# Fitting an antibody to a helix-turn-helix regulator

How should an antibody grip a surface that mixes charged, polar and greasy side chains? That is the problem posed by this mostly helical site on a helix-turn-helix transcriptional regulator from Eubacteriales. Covering hydrophobic groups usually pays, but polar groups taken out of water need new partners.

Target sequence: MPISYKKLFVLMQEKGLTTYRIRKESILSQSTLQNLRRGDNVSTEAIATLCRILHCQPGDIMEYVDD

Starting antibody Fv: VH: QVQLQESGPGLVKPSQTLSLTCSFSGFSLSTTGLGVGWIRQPSGKGLEWLAYIEYQGDKNYNPSLKSRLTISKDTSKNQVSLKITSVTAADTAVYFCARKRGSNFNYWGQGTLVTVSS VL: DIQMTQSTSSLSASVGDRVTITCRASQRIYFALAWYQQKPGKAVKLLIYYTDYLYSGVPSRFSGSGSGTDYTLTISSLQQEDFATYFCQQLQDGLLTFGQGTKLEIK

A model of the two together, with the target as the first chain:
């Protein structure tokens, strides 16, 4: 996977934002959460939403993983 | 200070139900993102995850043991309980409870030995 | 179900050595991989979470790495207090498994 969202899940854990809350409040879909875990395609809109909630920049939640 | 302590019967006869209680302090399961899990270790063997329960009430069980396991919480008492039905000698182990945060267990109890004797 | 295999059950090393402990998943896992230390008579301690994040209070000589199916814990300069058994753990789709453990013995 060339893009990793590991930094996102670390930041969520640090700030107490759970995937349960994201689904319950309809912030992102279950399929978008799956894609974030796998490093699969997500929209830039989803990235912007997460940055807004976490008060961060895209580089704080995603990383290009060199082979 | 986060602390967890397991309590159990010590000795259980085969076919009976094993009941374990995790009492904890320094945190609450009303806190978003936290959970409590149960892990066991037979003498001289590795760690085997049994179940966990999260702050919102979601439960997950080891699929190989799921039919015998029941996990529950009492948030006001800072307790999590595990029941294991129809025990055999294979259930003899040290039983740990541990606080789950995200994908890992960051604080563990010291464990309680449960022996299933025929 | 995902099985985690630690192919080395016991490992001997000297103080000051660089030690690597490996863990292999039966299928691809992503990044929710943790390492634990267990000593006799002591509570189990979290060392590493999310593959390579050092848990608070853990000495910097411990590090983690890996991706896909292959994961490692490294102790860069072994200390006498590092004698212990080390377990990896994954969590994916609500299901959690531990490796069998690697006992590290210090001469």
């Amino acid at each position: 996977m060339p893009i990793s969202y590991k930094k996102l899940f670390v930041l969520m854990q640090e700030k107490g934002l759970t995937t349960y809350r994201i689904r319950k409040e309809s912030i992102l879909s279950q399929s978008t959460l799956q894609n974030l875990r796998r490093g699969d395609n997500v929209s830039t809109e989803a990235i912007a939403t997460l940055c807004r909630i976490l008060h961060c920049q895209p580089g704080d939640i995603m990383e290009y993983v060199d082979d | 200070q986060v602390q967890l302590q397991e309590s159990g019967p010590g000795l259980v006869k085969p076919s009976q139900t094993l009941s374990l209680t995790c009492s904890f302090s320094g945190f609450s399961l009303s806190t978003t993102g936290l959970g409590v899990g149960w892990i066991r270790q037979p003498s001289g063997k590795g760690l085997e995850w049994l179940a966990y329960i999260e702050y919102q009430g979601d439960k997950n069980y080891n699929p190989s043991l799921k039919s015998r396991l029941t996990i529950s919480k009492d948030t006001s008492k800072n307790q999590v309980s595990l029941k294991i039905t129809s025990v055999t000698a294979a259930d003899t182990a040290v039983y740990f409870c541990a606080r789950k945060r995200g994908s890992n267990f960051n604080y563990w109890g010291q464990g309680t030995l449960v022996t299933v004797s025929s | 179900d995902i099985q985690m295999t630690q192919s080395t059950s016991s490992l001997s090393a000297s103080v000051g050595d660089r030690v690597t402990i490996t863990c292999r998943a039966s299928q691809r896992i992503y990044f929710a991989l943790a390492w634990y230390q267990q000593k006799p008579g002591k509570a189990v301690k979290l060392l590493i979470y999310y593959t390579d994040y050092l848990y608070s209070g853990v000495p910097s000589r411990f590090s983690g790495s890996g991706s896909g199916t292959d994961y490692t814990l490294t102790i860069s300069s072994l200390q006498q207090e590092d004698f212990a058994t080390y377990f990896c753990q994954q969590l994916q789709d609500g299901l959690l498994t531990f490796g069998q453990g690697t006992k590290l013995e210090i001469k």

All structures and binding effects here are computed, not measured. Numbering runs sequentially along each chain. Binder residues carry the prefix VH or VL, and all others belong to the target. Each step modifies the baseline, the best design so far, and is compared with it.

## Step 1

Problem: What is your best estimate: does VH N60I strengthen, weaken or preserve binding?

Solution: It weakens binding greatly, by this estimate. VH N60, in CDR-H2, has no steady contact with the target, yet with isoleucine there the antibody cannot be placed reliably. The contacts do not explain the loss, and the baseline stays.

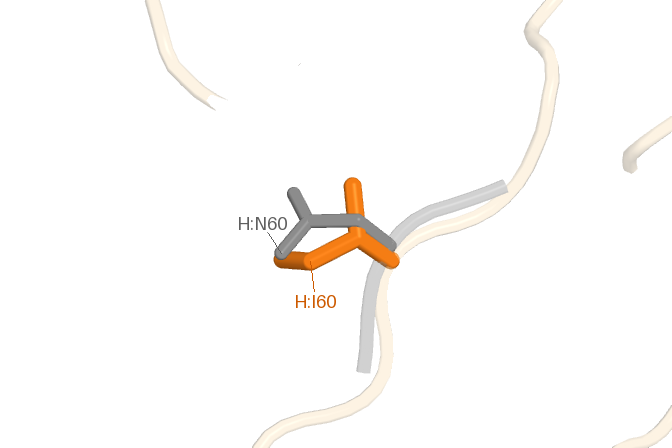
VH N60I, with the old side chain gray and the new orange; target residues, blue elsewhere, are too distant to appear. Only one of the repeated predictions is pictured each time, with dashes for its possible hydrogen bonds; the description keeps to bonds found in a majority of the models.

## Step 2

Problem: Does VL Y50Q make this a better binder?

Solution: No, a far worse one is predicted. VL Y50, in CDR-L2, rests against target K6, F9 and V10 and hydrogen-bonds to Q13. Glutamine leaves the binding mode uncertain, probably because its amide cannot replace a broad aromatic face. Tyrosine stays.

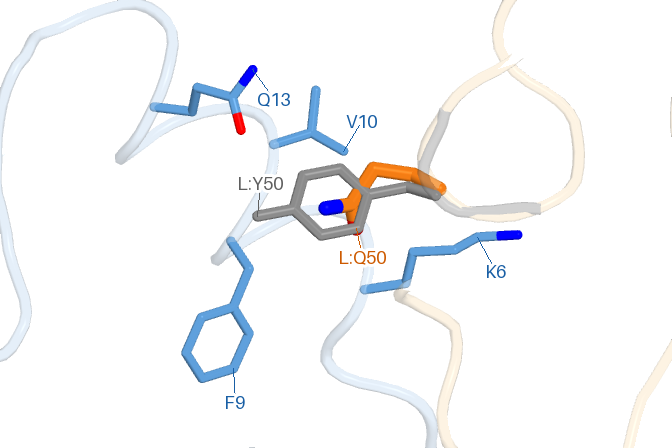
VL Y50Q beside target K6, F9, V10 and Q13.

## Step 3

Problem: Frankly, is VL F31W bad news for binding?

Solution: Yes, predicted binding suffers badly, and the change is dropped. VL F31, in CDR-L1, lies against target K6, F9 and R37. The larger tryptophan may not fit among them, though there is no dependable model of the complex to confirm this.

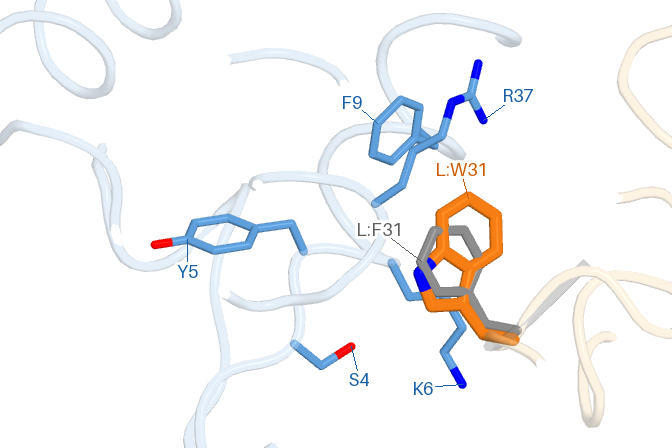
VL F31W with target S4, Y5, K6, F9 and R37.

## Step 4

Problem: Would VL R28L, VL Y30R and VL Y53T together be a step backward?

Solution: Yes, modelled binding worsens sharply, so none is kept. In CDR-L1, VL R28 only grazes target M1, while VL Y30 leans on R38. In CDR-L2, VL Y53 covers K6 and V10. The variant finds no clear placement. Losing aromatic surface or bringing arginine near R38 could be responsible, but the effects cannot be separated.

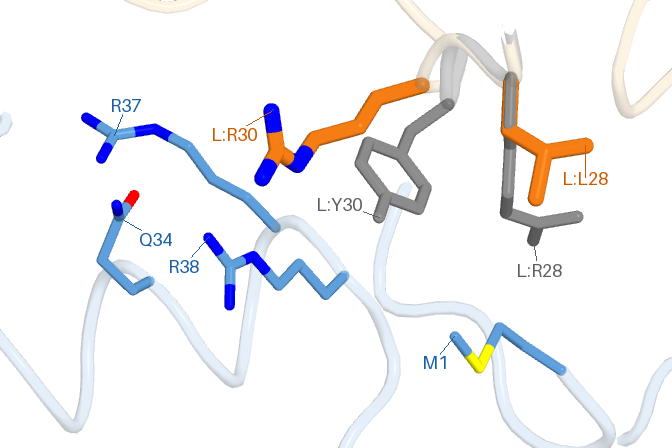
VL Y30R and VL R28L with target M1, Q34, R37 and R38.

## Step 5

Problem: How would you classify the effect of VL F31E with VL Q92D on affinity: enhancing, neutral or detrimental?

Solution: Enhancing, as computed, and the pair joins the baseline. VL E31 trades the ring's packing for a salt bridge with target R37 and a hydrogen bond and close contact with T19. VL position 92, in CDR-L3, has no steady contact before or after.

The antibody also shifts. In CDR-H2, VH Y55 leaves T18 and VH Q56 leaves Y20, while VH E54 forms a salt bridge with R21, and VH D58 with R21 and K24. Better charge pairing plausibly explains the gain, though this step isolates neither change.

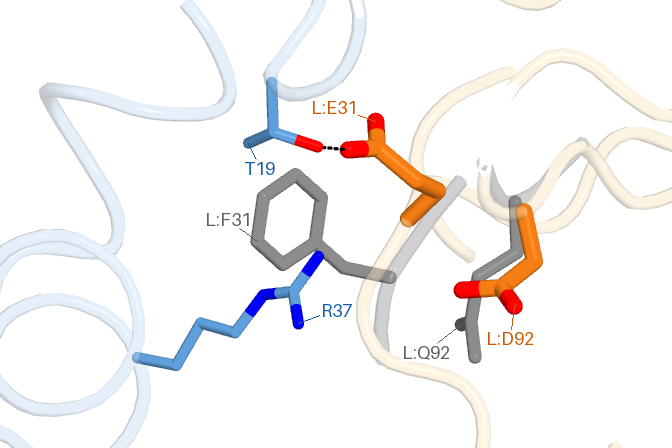
VL F31E and VL Q92D with target T19 and R37.

## Step 6

Problem: Would you estimate that VL Y50D strengthens, weakens or preserves binding?

Solution: It weakens binding severely, by this estimate, and is discarded. VL Y50 still covers target K6, F9 and V10 in the shifted baseline, and aspartate yields no trustworthy complex. An acid might suit the lysine, but seems a poor partner for its hydrophobic neighbours.

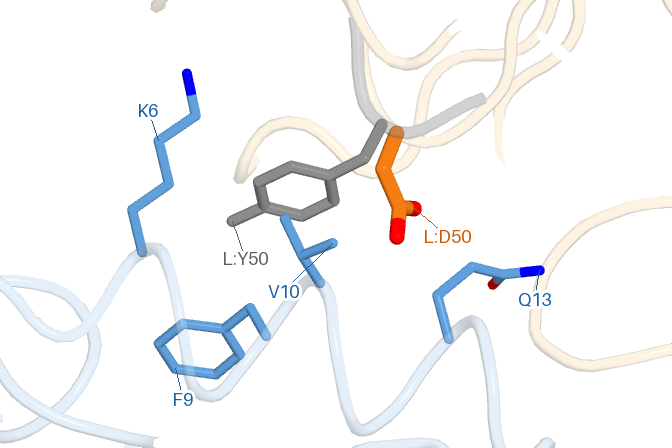
VL Y50D near target K6, F9, V10 and Q13.

## Step 7

Problem: Do VH R101K and VL D52W make a better binder?

Solution: No, a worse one in the prediction, so the baseline holds. In CDR-H3, VH K101 keeps the backbone hydrogen bond to target Q13 and adds a bond to the backbone of E14. In CDR-L2, VL W52 touches K6 but gives up the aspartate's salt bridge. VH N104 also loses its hydrogen bond to Q13, and VL Y50 its contact with K6. The lost charge pair may matter, but either change could be responsible.

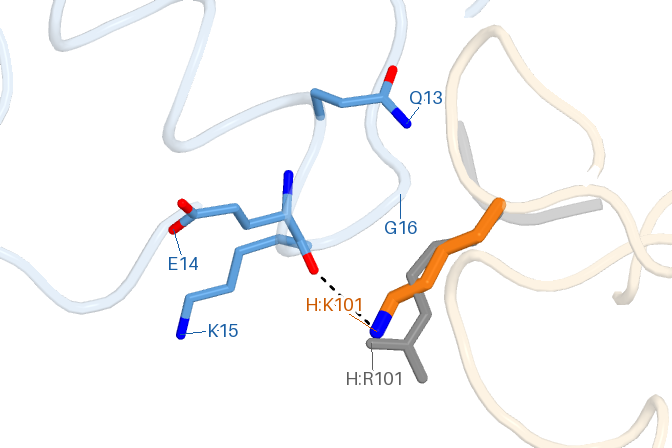
VH R101K with target Q13, E14, K15 and G16.

## Step 8

Problem: Is VH S103E bad news for binding?

Solution: No, good news: predicted binding rises, and the change is kept. This CDR-H3 position hydrogen-bonds to target Q13 through its backbone with either side chain. Elsewhere, VL E31 gains a salt bridge with K6, so the benefit may be indirect, or reflect extra negative charge near a basic surface.

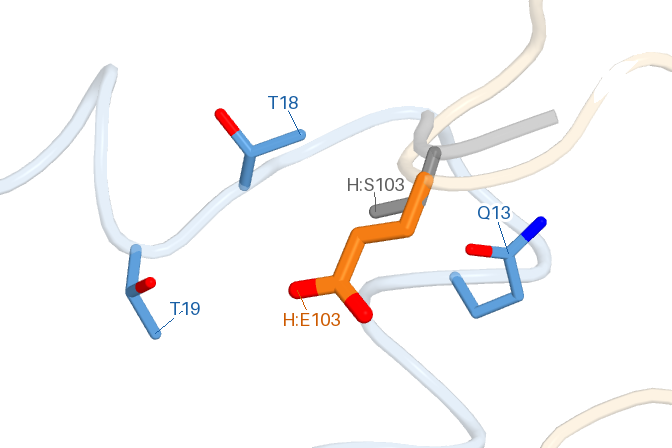
VH S103E with target Q13, T18 and T19.

## Step 9

Problem: Would VL Y50H be a step backward?

Solution: Yes, computed binding worsens greatly, and tyrosine remains. Histidine keeps a ring at the position facing target K6, F9 and V10, yet gives no convincing bound arrangement. It may be too small and polar for this patch.

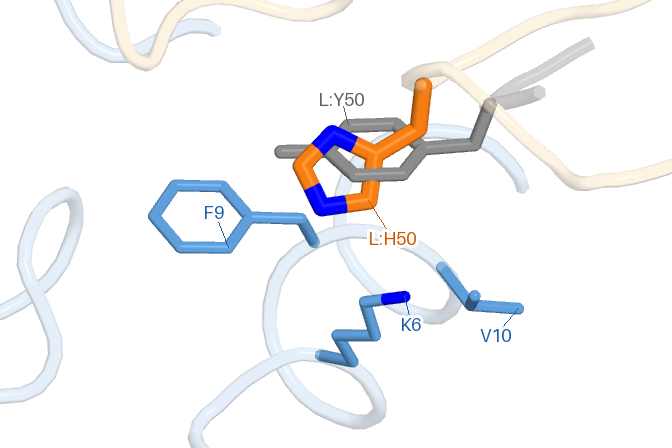
VL Y50H with target K6, F9 and V10.

## Step 10

Problem: Are VH G33L, VL Y30R and VL Y50W jointly enhancing, neutral or detrimental?

Solution: Strongly detrimental to predicted affinity, so all are dropped. In the baseline, VH G33 in CDR-H1 just brushes target K15 and G16, VL Y30 lies against R37 and R38, and VL Y50 covers K6, F9 and V10. The variant's placement is unresolved. Crowding by leucine or tryptophan is possible, as is repulsion between arginines.

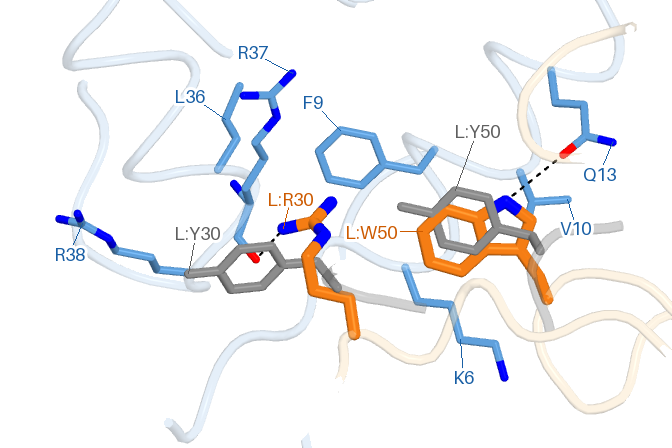
VL Y50W and VL Y30R with target K6, F9, V10, R37 and R38 among their neighbours.

## Step 11

Problem: By your best estimate, does VL E31F strengthen, weaken or preserve binding?

Solution: It weakens binding greatly, by this estimate, so glutamate stays. Phenylalanine again touches target K6, F9 and R37, but the salt bridge with K6 disappears. VH E54 and VH D58 also lose their salt bridges with R21, and VH Q56 its packing there. This lone reversal suggests that the acid helps support charge pairing across the interface.

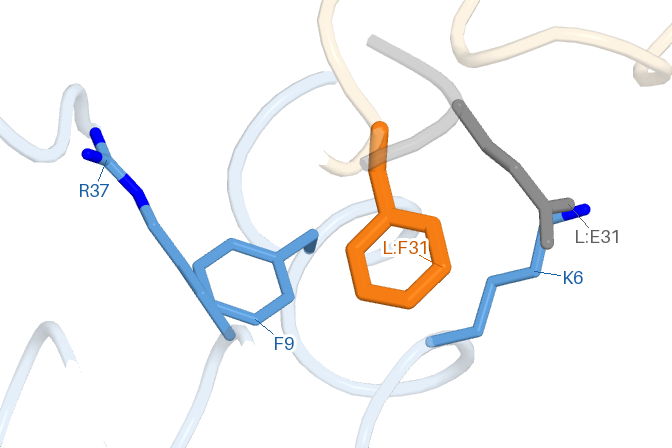
VL E31F with target K6, F9 and R37.

## Step 12

Problem: Do VL Y30H and VL Y53F make this a better binder?

Solution: No, a much worse one is expected, and both tyrosines stay. VL Y30 meets target R37 and R38, while VL Y53 meets K6 and V10. Both replacements are aromatic, yet no reliable complex emerges. Ring size or the hydroxyl groups may matter, but neither position is tested alone.

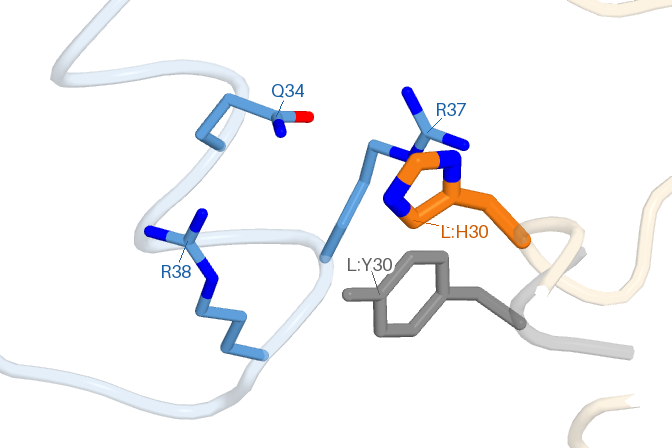
VL Y30H with target Q34, R37 and R38.

## Step 13

Problem: Honestly, is VL Y50R with VL Y53E bad news for binding?

Solution: Yes, modelled binding suffers heavily, and the baseline stands. VL R50 touches target F9 but no longer K6 or V10. VL E53 stays against V10 and forms a salt bridge with K6, while VL E31 loses its own. VH Q56 leaves R21, and framework residue VL Y49 loses its hydrogen bond to E14. The new charge pair apparently cannot repay these losses.

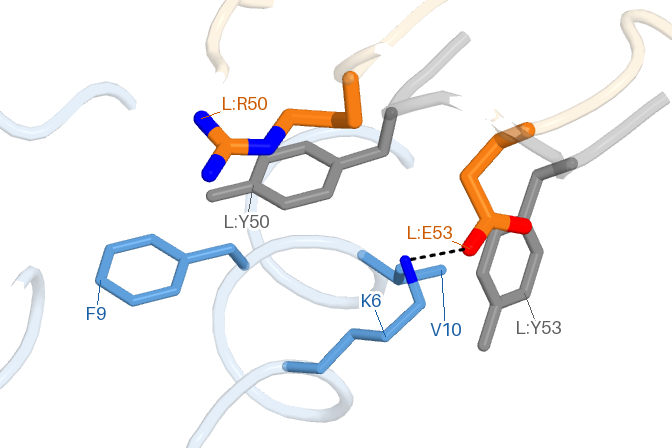
VL Y50R and VL Y53E with target K6, F9 and V10.

## Step 14

Problem: Would VL L91Q be a step backward?

Solution: No, a predicted step forward, which enters the baseline. Leucine at this CDR-L3 position has no steady target contact, whereas glutamine hydrogen-bonds to Q13, plausibly because amides can both donate and accept. VH N104 now presses against Q13, and VL Y50 gains a backbone hydrogen bond to K6, although VL D93 loses a salt bridge with R23.

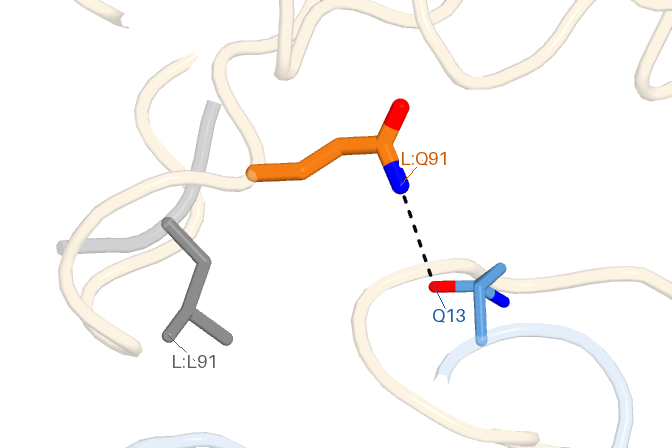
VL L91Q beside target Q13.

## Step 15

Problem: How would you classify VH N60I, VH E103Y and VH N106E together: enhancing, neutral or detrimental?

Solution: Enhancing for computed affinity, and all are carried forward. VH I60 now reaches target Y20. VH Y103 keeps the glutamate's contacts with Q13 and T18, adding hydrogen bonds to T19 and the backbone of Y20. VH position 106, in CDR-H3, still has no steady partner.

VH N60I fares badly alone in step 1, so the shifted pose or its companions may be what accommodates it. No single change can take the credit.

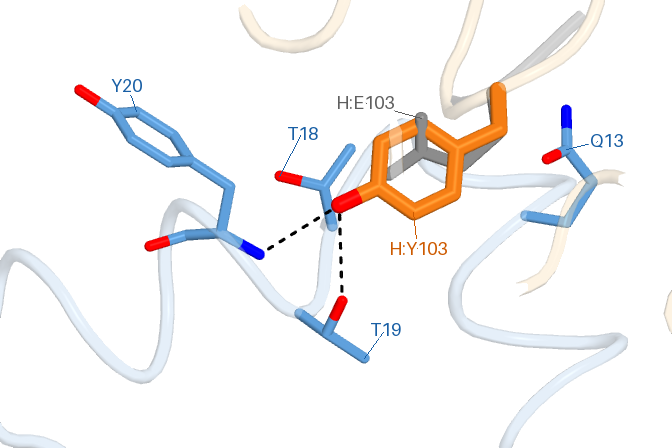
VH E103Y with target Q13, T18, T19 and Y20.

## Step 16

Problem: What is your estimate for VH D58E: does it strengthen, weaken or preserve binding?

Solution: It roughly preserves binding, by this estimate, and the baseline keeps aspartate. Both acids at this CDR-H2 position touch target Y20 and K24 and form a salt bridge with K24. The longer glutamate swaps the salt bridge with R21 for a hydrogen bond to Y20, apparently an even trade.

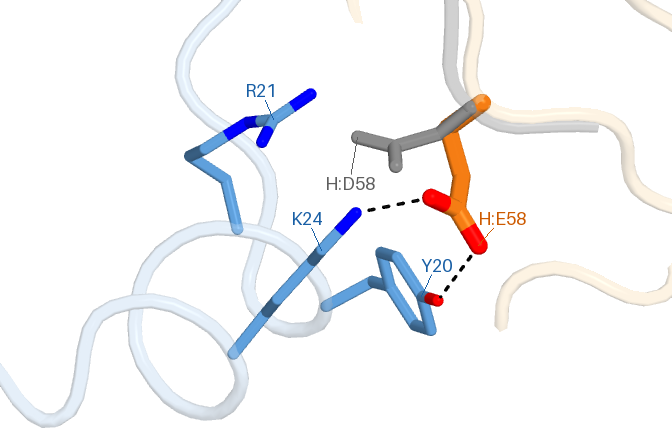
VH D58E with target Y20, R21 and K24.

## What this target wants

The best design comes from step 15 and is predicted to bind far better than the start. It carries VH N60I, VH S103Y, VH N106E, VL F31E, VL L91Q and VL Q92D.

Final sequence: VH: QVQLQESGPGLVKPSQTLSLTCSFSGFSLSTTGLGVGWIRQPSGKGLEWLAYIEYQGDKIYNPSLKSRLTISKDTSKNQVSLKITSVTAADTAVYFCARKRGYNFEYWGQGTLVTVSS VL: DIQMTQSTSSLSASVGDRVTITCRASQRIYEALAWYQQKPGKAVKLLIYYTDYLYSGVPSRFSGSGSGTDYTLTISSLQQEDFATYFCQQQDDGLLTFGQGTKLEIK

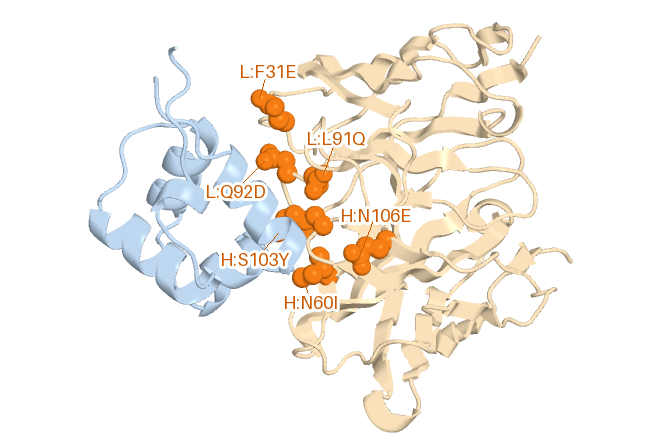
The final complex, with the target pale blue, the binder pale orange and side chains that differ from the start as orange spheres.

The predictions favor acids facing the target's basic residues: VL E31 and VL D52 at K6, VH E54 at R21, and VH D58 at R21 and K24, with glutamate about as good at VH position 58. In the final model, VL D92 also pairs with R37.

They favor tyrosine at VL position 50, over F9 and V10, and support keeping VL Y30 and VL Y53, although those are changed only in combinations. Around Q13 they favor hydrogen-bond partners, namely VL Q91, VH N104 and the CDR-H3 backbone. The stretch from T18 to Y20 appears to suit aromatic VH Y103 together with hydrophobic VH I60.

The predictions argue against replacing VL Y50, placing a large aromatic at VL position 31, or exchanging the CDR-L2 tyrosines for charged residues.